The target is a putative restriction endonuclease domain-containing protein from Alienimonas.

Target sequence: MFPAAPAAPPAPPQQTARRLVPPLVLRGVSWRSYRELRDDPGNERVRLTYDAASRRLEISVPGKRHENVAELLGYFVAAFGRIRRLNIIPVGSTTWRKADVGGAEGDKAFYVGRSAADLALNGNFPDLDGGDVPPDLVLEVDVTSPGVEKLPIYAGLGVPEVWTWENDVVVARRLGDGGYRVVADSVELPGFPLAFAAELVATRADAATFELEEAFAAHLRADG

Starting binder: MSEKREKSVKRLRFLARGYKREYDKDPDVSKEDFEQLDDAIDQLIDIMLDDPDIEVILPDPEDFDDLNDGTAEEAKKEIEEFEKEIEE

Modelled complex:
């Protein structure tokens, strides 16, 4: 059972407007140059979003706050798989890329309803040019003012579903003939309570992580 | 190195200095993550020597209009003065 809603949260500490650093974007970037930068082990923590059609590359680093949201949502996806007996393979912020399309790292990515043996992943790094399958679900948290849009890249990679979290809302986006469209219910995770999950994440400052996880699990079990 | 590439490298170095100032102040980004970004920028300079089509896109001064903390006007001036300097 979800704990009673906490009292109105205390006002956040007063702070000046968060400074925005415009994204670092390059144009005229070849696939070879993108791969050279991406494959350098010194760049493991750097995010690289490359659109082959426009030859644009964005370079950035993730913020700690959005990593926490991504982790919590990932916990709920894993709990959904456990409770519904749906095999979910979390693959973190793996790079998904394909020549002539581009490349990106999502905040989280998952294979859904597949076994690790059936995926035949090449050395733990997916090789989409070599015929490995893209993730079934990608999670993107708080993309503010992107220099290079990821959804067209994911569409070209064949990612069937992308969730975006913005302003305390999770929106599921399903790939169709003309790109992604918003759907009310996840196709990959049928019955996943998107609105309830977003509500729990939005209250994360007022509850222990295990309380949020217990509330999510209780919600799923009550629904069954 | 062509004049176009020299300007792009100057732009990248200009941005790197600005990013260092802003990321040093941002509690949401760890120093370790920024250090990798800074190293990636240095590596990119080397890549630009081998890939002559690469250009750095400077932010438009108007991209800073949404900042209400007083630094937007300073950023606009800094970018505008830099662009004038490298075009001369």
């Amino acid at each position: 059972m979800f704990p009673a809603a906490p009292a109105a949260p205390p006002a956040p500490p007063q702070q000046t407007a968060r400074r925005l650093v415009p994204p670092l974007v390059l144009r005229g970037v070849s696939w070879r140059s993108y791969r050279e930068l991406r494959d350098d082990p010194g760049n493991e923590r750097v995010r690289l979003t490359y659109d082959a059609a426009s030859r644009r590359l964005e370079i950035s680093v993730p913020g700690k706050r959005h990593e926490n949201v991504a982790e919590l949502l990932g916990y709920f996806v894993a709990a959904f798989g456990r409770i519904r007996r749906l095999n979910i393979i979390p693959v973190g912020s793996t790079t998904w890329r394909k020549a002539d399309v581009g490349g990106a790292e999502g905040d989280k990515a998952f294979y859904v309803g597949r076994s690790a043996a059936d995926l035949a992943l090449n050395g733990n790094f997916p090789d989409l040019d070599g015929g490995d399958v893209p993730p079934d679900l990608v999670l993107e948290v708080d993309v503010t003012s992107p220099g290079v849009e990821k959804l067209p890249i994911y569409a070209g990679l064949g990612v069937p579903e992308v969730w975006t979290w913005e302003n305390d809302v999770v929106v599921a986006r399903r790939l169709g003939d003309g790109g992604y469209r918003v759907v009310a219910d996840s196709v990959e995770l049928p019955g996943f309570p998107l609105a309830f999950a977003a509500e729990l994440v939005a209250t994360r400052a007022d509850a222990a992580t295990f309380e949020l996880e217990e509330a999510f699990a209780a919600h799923l079990r009550a629904d069954g | 190195m062509s004049e176009k590439r020299e300007k792009s490298v100057k732009r990248l170095r200009f941005l790197a200095r600005g990013y260092k100032r802003e990321y040093d102040k941002d509690p949401d980004v760890s120093k370790e993550d920024f250090e990798q970004l800074d190293d990636a920028i240095d590596q990119l300079i080397d890549i630009m020597l081998d890939d002559p089509d690469i250009e750095v896109i400077l932010p438009d001064p108007e991209d800073f209009d949404d900042l209400n903390d007083g630094t937007a006007e300073e950023a606009k001036k800094e970018i505008e003065e830099f662009e004038k300097e490298i075009e001369e």

No one has measured binding here: both the structures and the effects of each change are computed by a structure prediction model.

### Variant 1: L15M, D26E, V56S

Q: In the starting binder, Leu15 on the first helix only brushes target Leu24, Asp26 forms a salt bridge with target Arg18, and Val56 rests against target Leu26. What happens when all three are changed together?

A: Predicted affinity decreases, so the starting binder remains the running best. Met15 now settles against Leu24, but Glu26 merely grazes Arg18 and Leu20, and Ser56 hardly meets Val25 and Leu26. The lost salt bridge with Arg18 is a likely contributor.

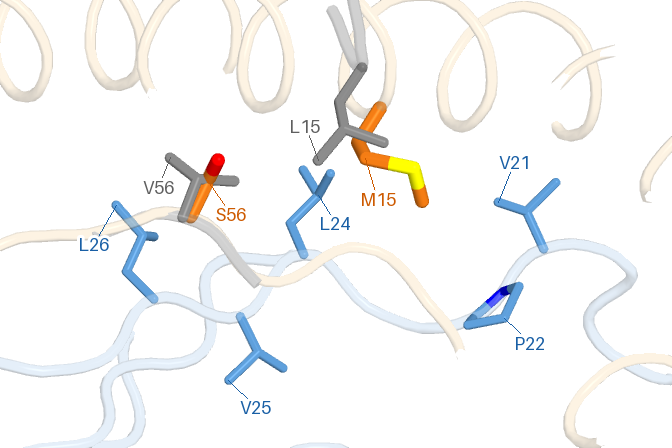
The changes L15M and V56S near target residues Val21, Pro22, Leu24, Val25 and Leu26, with old side chains gray, new ones orange and the target blue. Only one of the repeated predictions is pictured each time, with dashes for its possible hydrogen bonds; some don't hold up in repeat predictions, and the text doesn't count them.

### Variant 2: D51V, I57L, L67F

Q: Asp51, in a loop, hydrogen-bonds to target Ser30 and Ser33. Ile57 pairs backbone to backbone with target Val25 and touches Val25 and Arg27. Leu67 lies against target Arg19 and Leu20. What do Val, Leu and Phe do in their places?

A: Predicted affinity decreases sharply, and none of the changes is kept. The binder's placement moves. Val51 only skims Ser33 and Glu36, Leu57 keeps Arg27 but not the pairing with Val25, and Phe67 reaches Leu20, Val21 and Pro22. One probable cost is at position 51, where valine's side chain cannot hydrogen-bond to the serines.

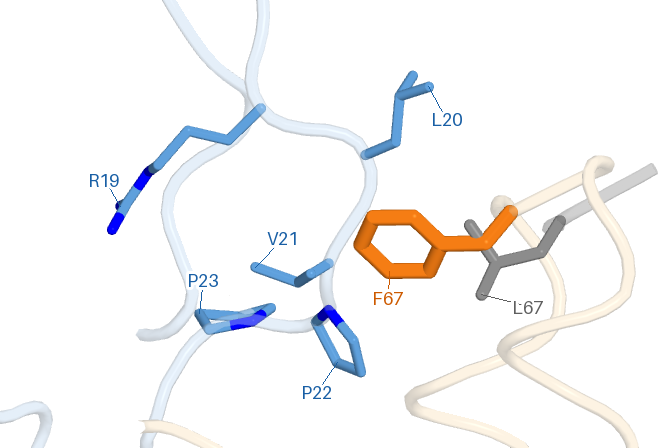
The change L67F near target residues Arg19, Leu20, Val21, Pro22 and Pro23, with the old binder laid onto the new pose.

### Variant 3: E22D, D28N, E55W

Q: Three acidic residues change at once. Glu22 has a salt bridge with target Arg19 and touches Val21. Asp28 hydrogen-bonds to the backbone of target Lys64 and Arg65, and its own backbone pairs with Lys64. Glu55 has a salt bridge and a backbone pairing with target Arg27. Can the interface take the swap?

A: Not according to the model: predicted affinity decreases by a large margin, and the running best stands. Asp22 turns to Arg19 and Leu20, Asn28 keeps only the backbone pairing and contact with Lys64 and Arg65, and Trp55 stays paired with Arg27 without the salt bridge. Removing negative charge beside these basic target residues probably hurts, though the three effects cannot be separated.

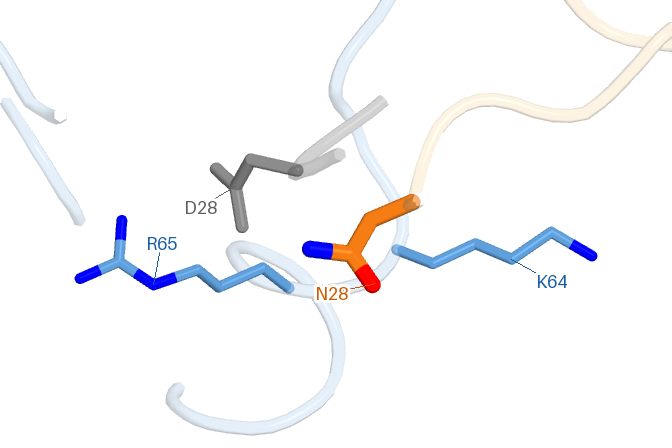
The change D28N beside target residues Lys64 and Arg65, with the old binder laid onto the new pose.

### Variant 4: Y19H, P27F, D28S

Q: Tyr19 rests against target Val21 and Leu24 and hydrogen-bonds to the backbone of Pro22, Pro23 and Leu24. Pro27 just grazes target Lys64, and Asp28 has the contacts described above. What follows from His, Phe and Ser?

A: Predicted affinity decreases, and the starting binder is still the one to beat. His19 retains Val21 and Leu24 but only the Pro22 hydrogen bond. Phe27 still just grazes Lys64. Ser28 keeps the backbone pairing and loses the rest, perhaps because it is shorter than Asp and uncharged.

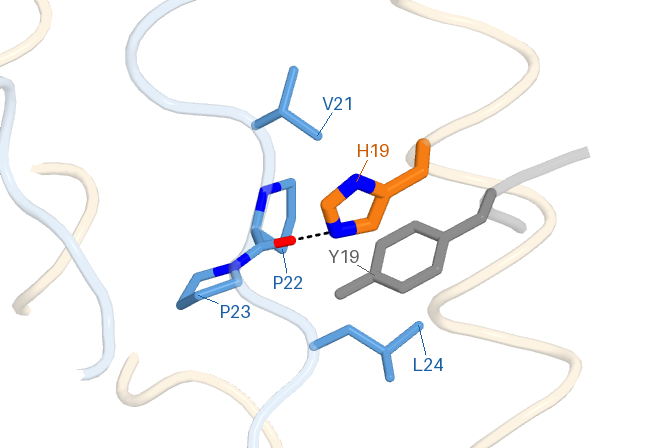
The change Y19H near target residues Val21, Pro22, Pro23 and Leu24.

### Variant 5: D28R, D51H, E55W

Q: Asp28, Asp51 and Glu55 return, this time as Arg, His and Trp. How does the binder fare with a positive charge at 28?

A: There is a steep decrease in predicted affinity, and the changes are dropped. The placement moves again. Arg28 lies against target Phe2 and close to Arg65, His51 hydrogen-bonds to Ser33 and Glu36, and Trp55 keeps its pairing with Arg27 but no salt bridge. Repulsion between Arg28 and Arg65 is a reasonable suspect.

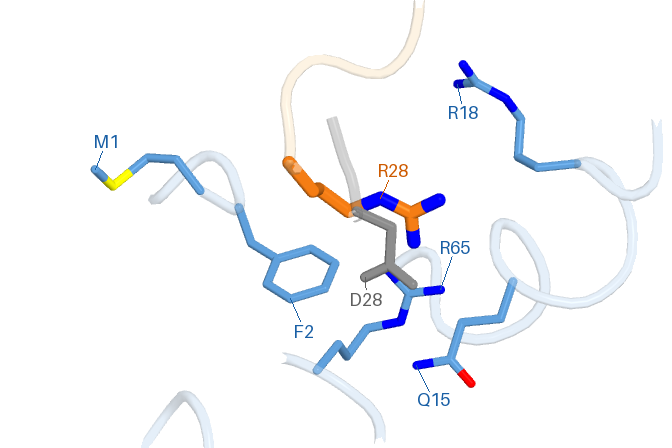
The change D28R near target residues Met1, Phe2, Gln15, Arg18 and Arg65, with the old binder laid onto the new pose.

### Variant 6: L37F, D39N, D69P

Q: Leu37, on the second helix, rests against target Ile59. Asp39 and Asp69 have no steady contact with the target. What do Phe, Asn and Pro bring?

A: Predicted affinity increases, and all three changes carry forward into a new running best. Phe37 touches Leu24, Ile59 and Val61. Asn39 hydrogen-bonds to Asn43 and to the backbone of Gly42. Pro69 still touches nothing. A larger nonpolar side chain at 37 covering more nonpolar target surface may help, but the trial does not isolate it.

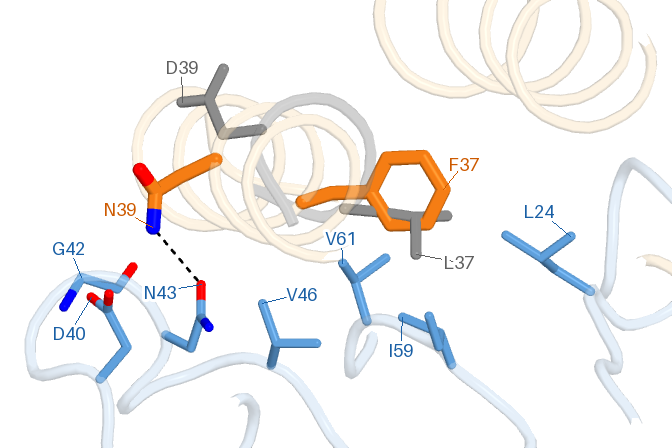
The changes L37F and D39N near target residues Leu24, Asp40, Gly42, Asn43, Val46, Ile59 and Val61.

### Variant 7: E22M, N39H, V56F

Q: In the running best, Glu22 touches target Val21, Asn39 has its new hydrogen bonds to Gly42 and Asn43, and Val56 rests against target Leu26. What if they become Met, His and Phe?

A: Predicted affinity decreases, leaving the running best in place. Met22 and Phe56 touch the same target residues as before, while His39 exchanges its hydrogen bonds for one to Asp40. The contacts do not single out a cause.

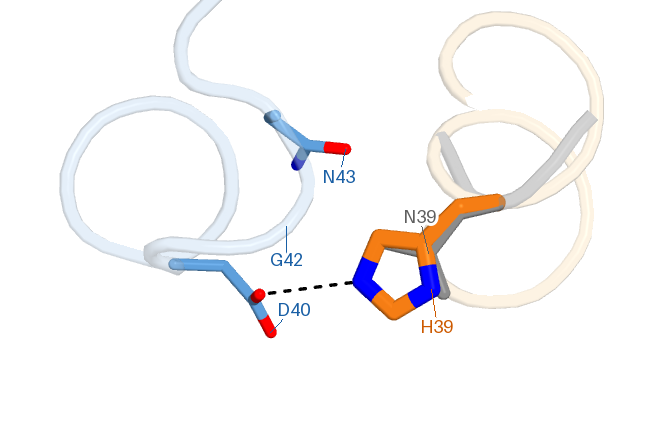
The change N39H near target residues Asp40, Gly42 and Asn43.

### Variant 8: Y19T, Q36Y, I54N

Q: Tyr19 touches target Val21, Pro22 and Leu24 and hydrogen-bonds to nearby backbone. Gln36 contacts target Gly42, Asn43 and Arg45, with hydrogen bonds to the backbone of Glu44 and Arg45. Ile54 sits on target Leu26 and Val29. What do Thr, Tyr and Asn do?

A: Predicted affinity is about the same, so the running best is kept. The placement moves, with Thr19 touching only Leu24 and Tyr36 only Arg45. Asn54 hydrogen-bonds to Ser33 and the backbone of Ser30, which may offset some of the lost contact.

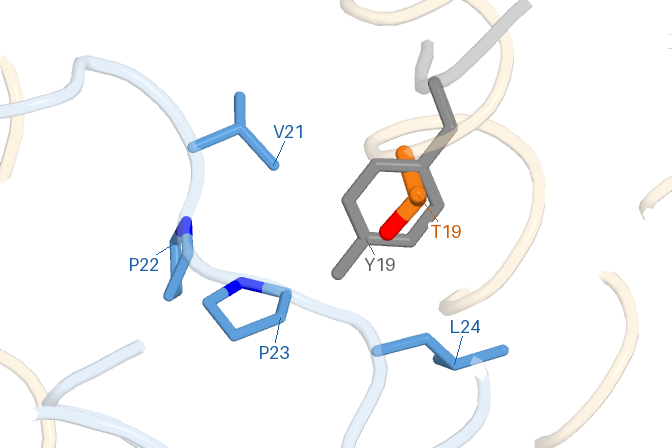
The change Y19T near target residues Val21, Pro22, Pro23 and Leu24.

### Variant 9: L15R, I54V, L67E

Q: Leu15 now rests against target Leu24, Ile54 against Leu26 and Val29, and Leu67 against Arg19, Leu20, Val21 and Pro22. How does the interface respond to Arg, Val and Glu?

A: It makes little difference to predicted affinity, and nothing is adopted. Arg15 keeps Leu24 and hydrogen-bonds to the backbone of Pro22 and Pro23. Val54 keeps only Val29, and Glu67 has no steady contact. Arginine's new hydrogen bonds may compensate for what is lost at 67.

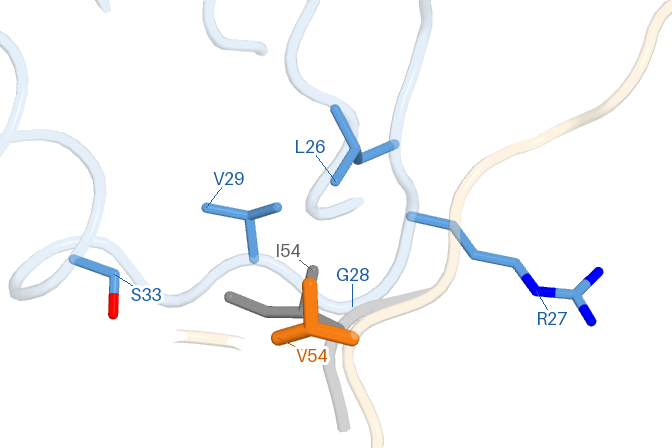
The change I54V near target residues Leu26, Arg27, Gly28, Val29 and Ser33.

### Variant 10: L15M, F37Y, P59T

Q: Leu15 touches target Leu24, Phe37 touches Leu24, Ile59 and Val61, and Pro59 touches Pro22. What is the effect of Met, Tyr and Thr?

A: Predicted affinity decreases, and the running best does not change. Met15 and Thr59 keep their contacts, while Tyr37 loses Leu24. A polar hydroxyl group among nonpolar neighbors may be unfavorable at 37.

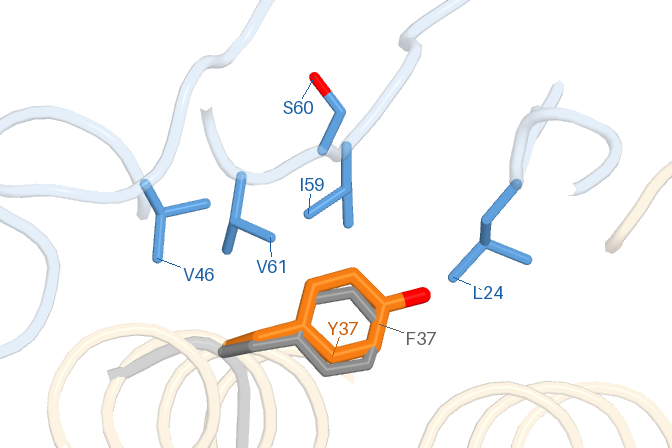
The change F37Y near target residues Leu24, Val46, Ile59, Ser60 and Val61.

### Variant 11: N39Q, E55W, I57S

Q: Asn39 bonds with target Gly42 and Asn43, Glu55 with Arg27, and Ile57 pairs with Val25 while touching Arg27. What happens with Gln, Trp and Ser?

A: Predicted affinity holds roughly steady, and the changes are not carried forward. Gln39 only touches Gly42, Trp55 keeps the backbone pairing with Arg27 but not the salt bridge, and Ser57 hydrogen-bonds to Arg27. More contacts are lost than gained, so they do not explain the flat result.

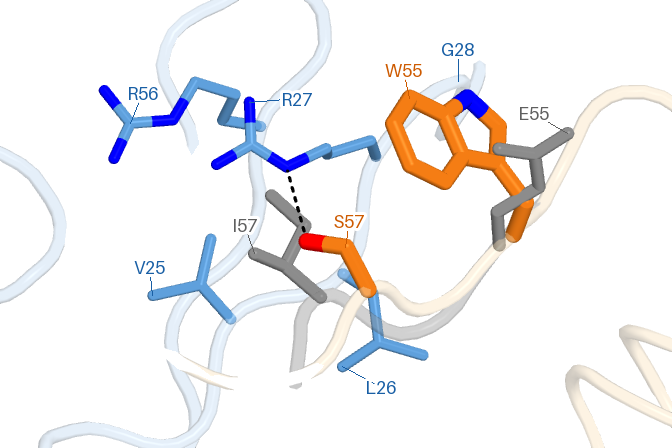
The changes E55W and I57S near target residues Val25, Leu26, Arg27, Gly28 and Arg56.

### Variant 12: Q36S, Q43D, I57E

Q: Gln36 has the contacts given earlier, Gln43 touches target Leu37 and hydrogen-bonds to Asp40 and Asn43, and Ile57 is paired with Val25. Where do Ser, Asp and Glu lead?

A: Predicted affinity is essentially unchanged, and the running best stays. Ser36 hydrogen-bonds to the backbone of Gly42 and Arg45. Asp43 bonds with target Asn43 but sits near the like-charged Asp40. Glu57 keeps the pairing and gains a salt bridge with Arg56, which may balance that repulsion.

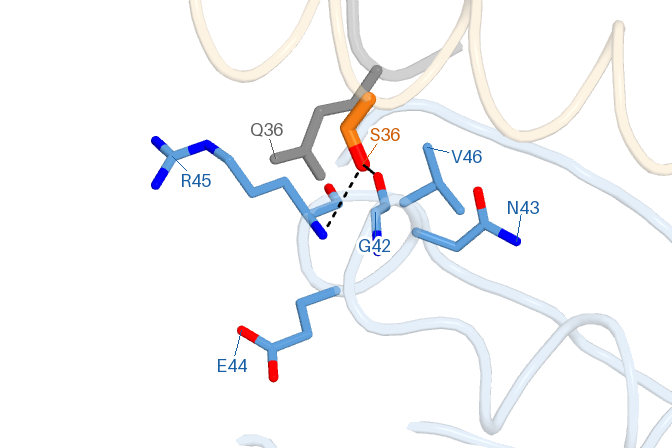
The change Q36S near target residues Gly42, Asn43, Glu44, Arg45 and Val46.

### Variant 13: Y23L, Q36S, A40T

Q: Tyr23, on the first helix, touches target Val61. Gln36 is as before. Ala40 hydrogen-bonds through its backbone to target Asn43 and rests against Val46. What do Leu, Ser and Thr do together?

A: Predicted affinity increases, and these three changes join the running best. Leu23 keeps Val61, and Ser36 again bonds to the backbone of Gly42 and Arg45. Thr40 keeps the backbone hydrogen bond, adds one from its side chain to Asn43, and touches Asn43, Val46 and Ile59. Threonine's greater size than alanine may help fill this spot.

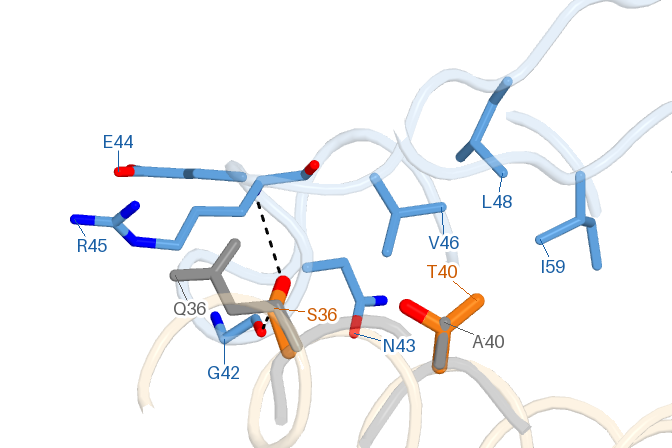
The changes Q36S and A40T near target residues Gly42, Asn43, Glu44, Arg45, Val46, Leu48 and Ile59.

### Variant 14: Y19F, F37R, L67F

Q: Tyr19 now touches target Val21, Ser60 and Val61 and hydrogen-bonds to the backbone of Val61. Phe37 touches Leu24 and Val61, and Leu67 touches Leu20, Val21 and Pro22. What do Phe, Arg and Phe change?

A: Predicted affinity decreases greatly, and the running best survives intact. Phe19 shifts to Val21, Pro22, Pro23 and Leu24 without a hydrogen bond, Arg37 keeps only Val61, and Phe67 touches Arg18 and Leu20. Placing a charge at 37 among nonpolar target residues is a likely part of the cost.

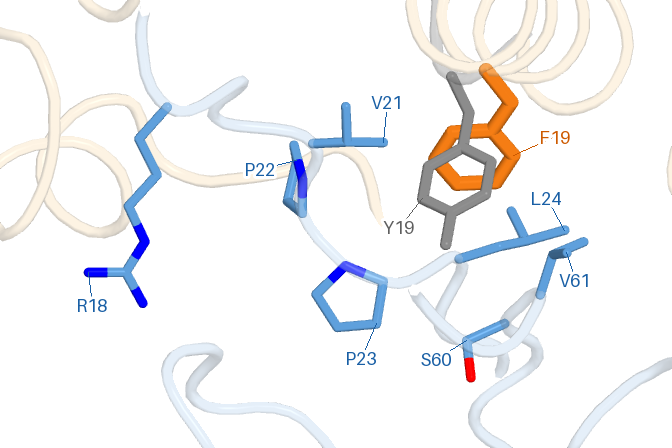
The change Y19F near target residues Arg18, Val21, Pro22, Pro23, Leu24, Ser60 and Val61.

### Variant 15: E22K, T40V, D66K

Q: Glu22 touches target Val21, Thr40 bonds with Asn43 through both backbone and side chain, and Asp66 has no steady contact. Do Lys, Val and Lys matter?

A: Hardly: predicted affinity stays about level, and the changes are left out. Lys22 still touches Val21, and Lys66 touches nothing. Val40 loses the side-chain hydrogen bond but keeps the backbone one. Valine is close to threonine in size, which may be why little is lost.

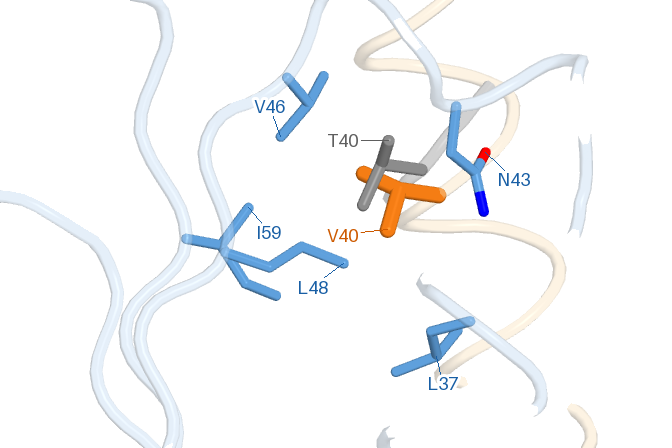
The change T40V near target residues Leu37, Asn43, Val46, Leu48 and Ile59.

### Variant 16: Q43N, L58M, F64L

Q: Gln43 hydrogen-bonds to target Asn43 and the backbone of Glu36, Leu58 has no steady contact, and Phe64 rests against Pro22. What if they become Asn, Met and Leu?

A: The model sees no real change in predicted affinity, and the running best is retained. Asn43 of the binder hydrogen-bonds to target Asp40 instead, Met58 remains out of contact, and Leu64 still meets Pro22. Each change roughly preserves polarity, which may explain the tolerance.

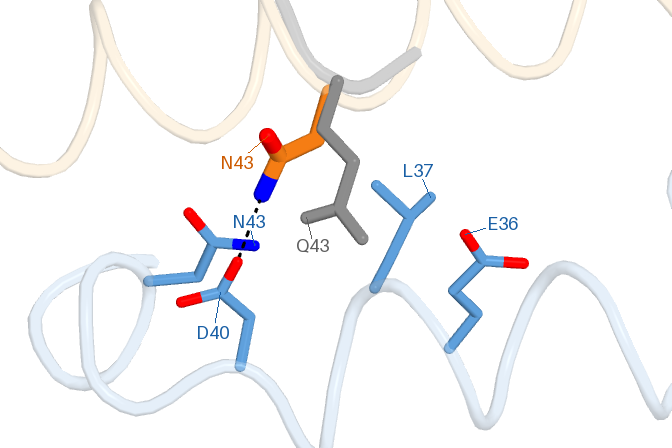
The change Q43N near target residues Glu36, Leu37, Asp40 and Asn43.

### Variant 17: I54E, E55Q, L67W

Q: Ile54 touches target Leu26 and Val29, Glu55 has its salt bridge and pairing with Arg27, and Leu67 touches Leu20, Val21 and Pro22. What do Glu, Gln and Trp do?

A: Predicted affinity decreases, so the running best is unchanged. The placement moves. Glu54 hydrogen-bonds to Ser30 and Ser33, Gln55 barely meets Arg27 and Gly28, and Trp67 keeps only Pro22. A charge at 54, where a nonpolar side chain had met Leu26 and Val29, may be part of the cost.

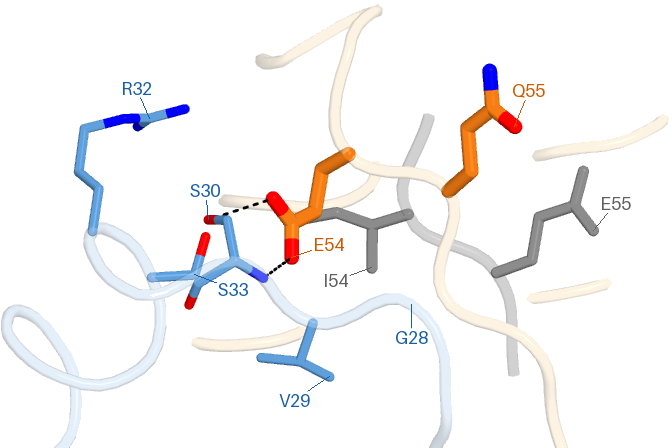
The changes I54E and E55Q near target residues Gly28, Val29, Ser30, Arg32 and Ser33, with the old binder laid onto the new pose.

### The overall best

The best design is the starting binder plus L37F, D39N, D69P, Y23L, Q36S and A40T. Its predicted affinity is far higher than the start's.

Final binder: MSEKREKSVKRLRFLARGYKRELDKDPDVSKEDFESFDNTIDQLIDIMLDDPDIEVILPDPEDFDDLNPGTAEEAKKEIEEFEKEIEE

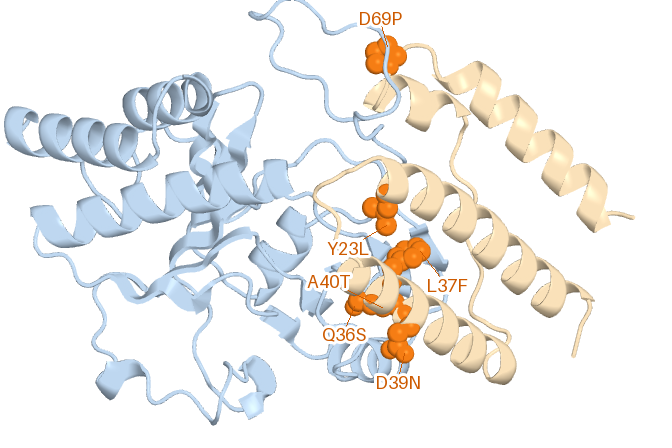
The whole final complex, with the target pale blue, the binder pale orange, and the side chains that differ from the start shown as orange spheres.

### What this target wants from a binder

The predictions favor a nonpolar patch facing target Leu24, Leu26, Ile59 and Val61, supplied by binder positions 23, 37, 44, 54 and 56. At 37, Phe looks best: Tyr and Arg both appear in variants that lose. Position 54 tolerates Val or Asn, but Glu comes with a loss.

Around target Gly42, Asn43 and Arg45, small or polar side chains suit the second helix: Ser36, Asn39, Thr40 and Gln43. Several substitutes there cost little, so no single hydrogen bond looks essential. Asp33 also forms a salt bridge with Arg45, though it was never varied.

Near basic Lys64 and Arg65, keep Asp28. Asn, Ser and Arg all accompany losses, always alongside other changes. Glu55 suits Arg27, yet Trp55 is tolerated once. At 67, avoid large aromatic side chains: Phe and Trp appear only in losing variants, whereas Glu is tolerated. Because every variant combines three changes, these are leanings, not proofs.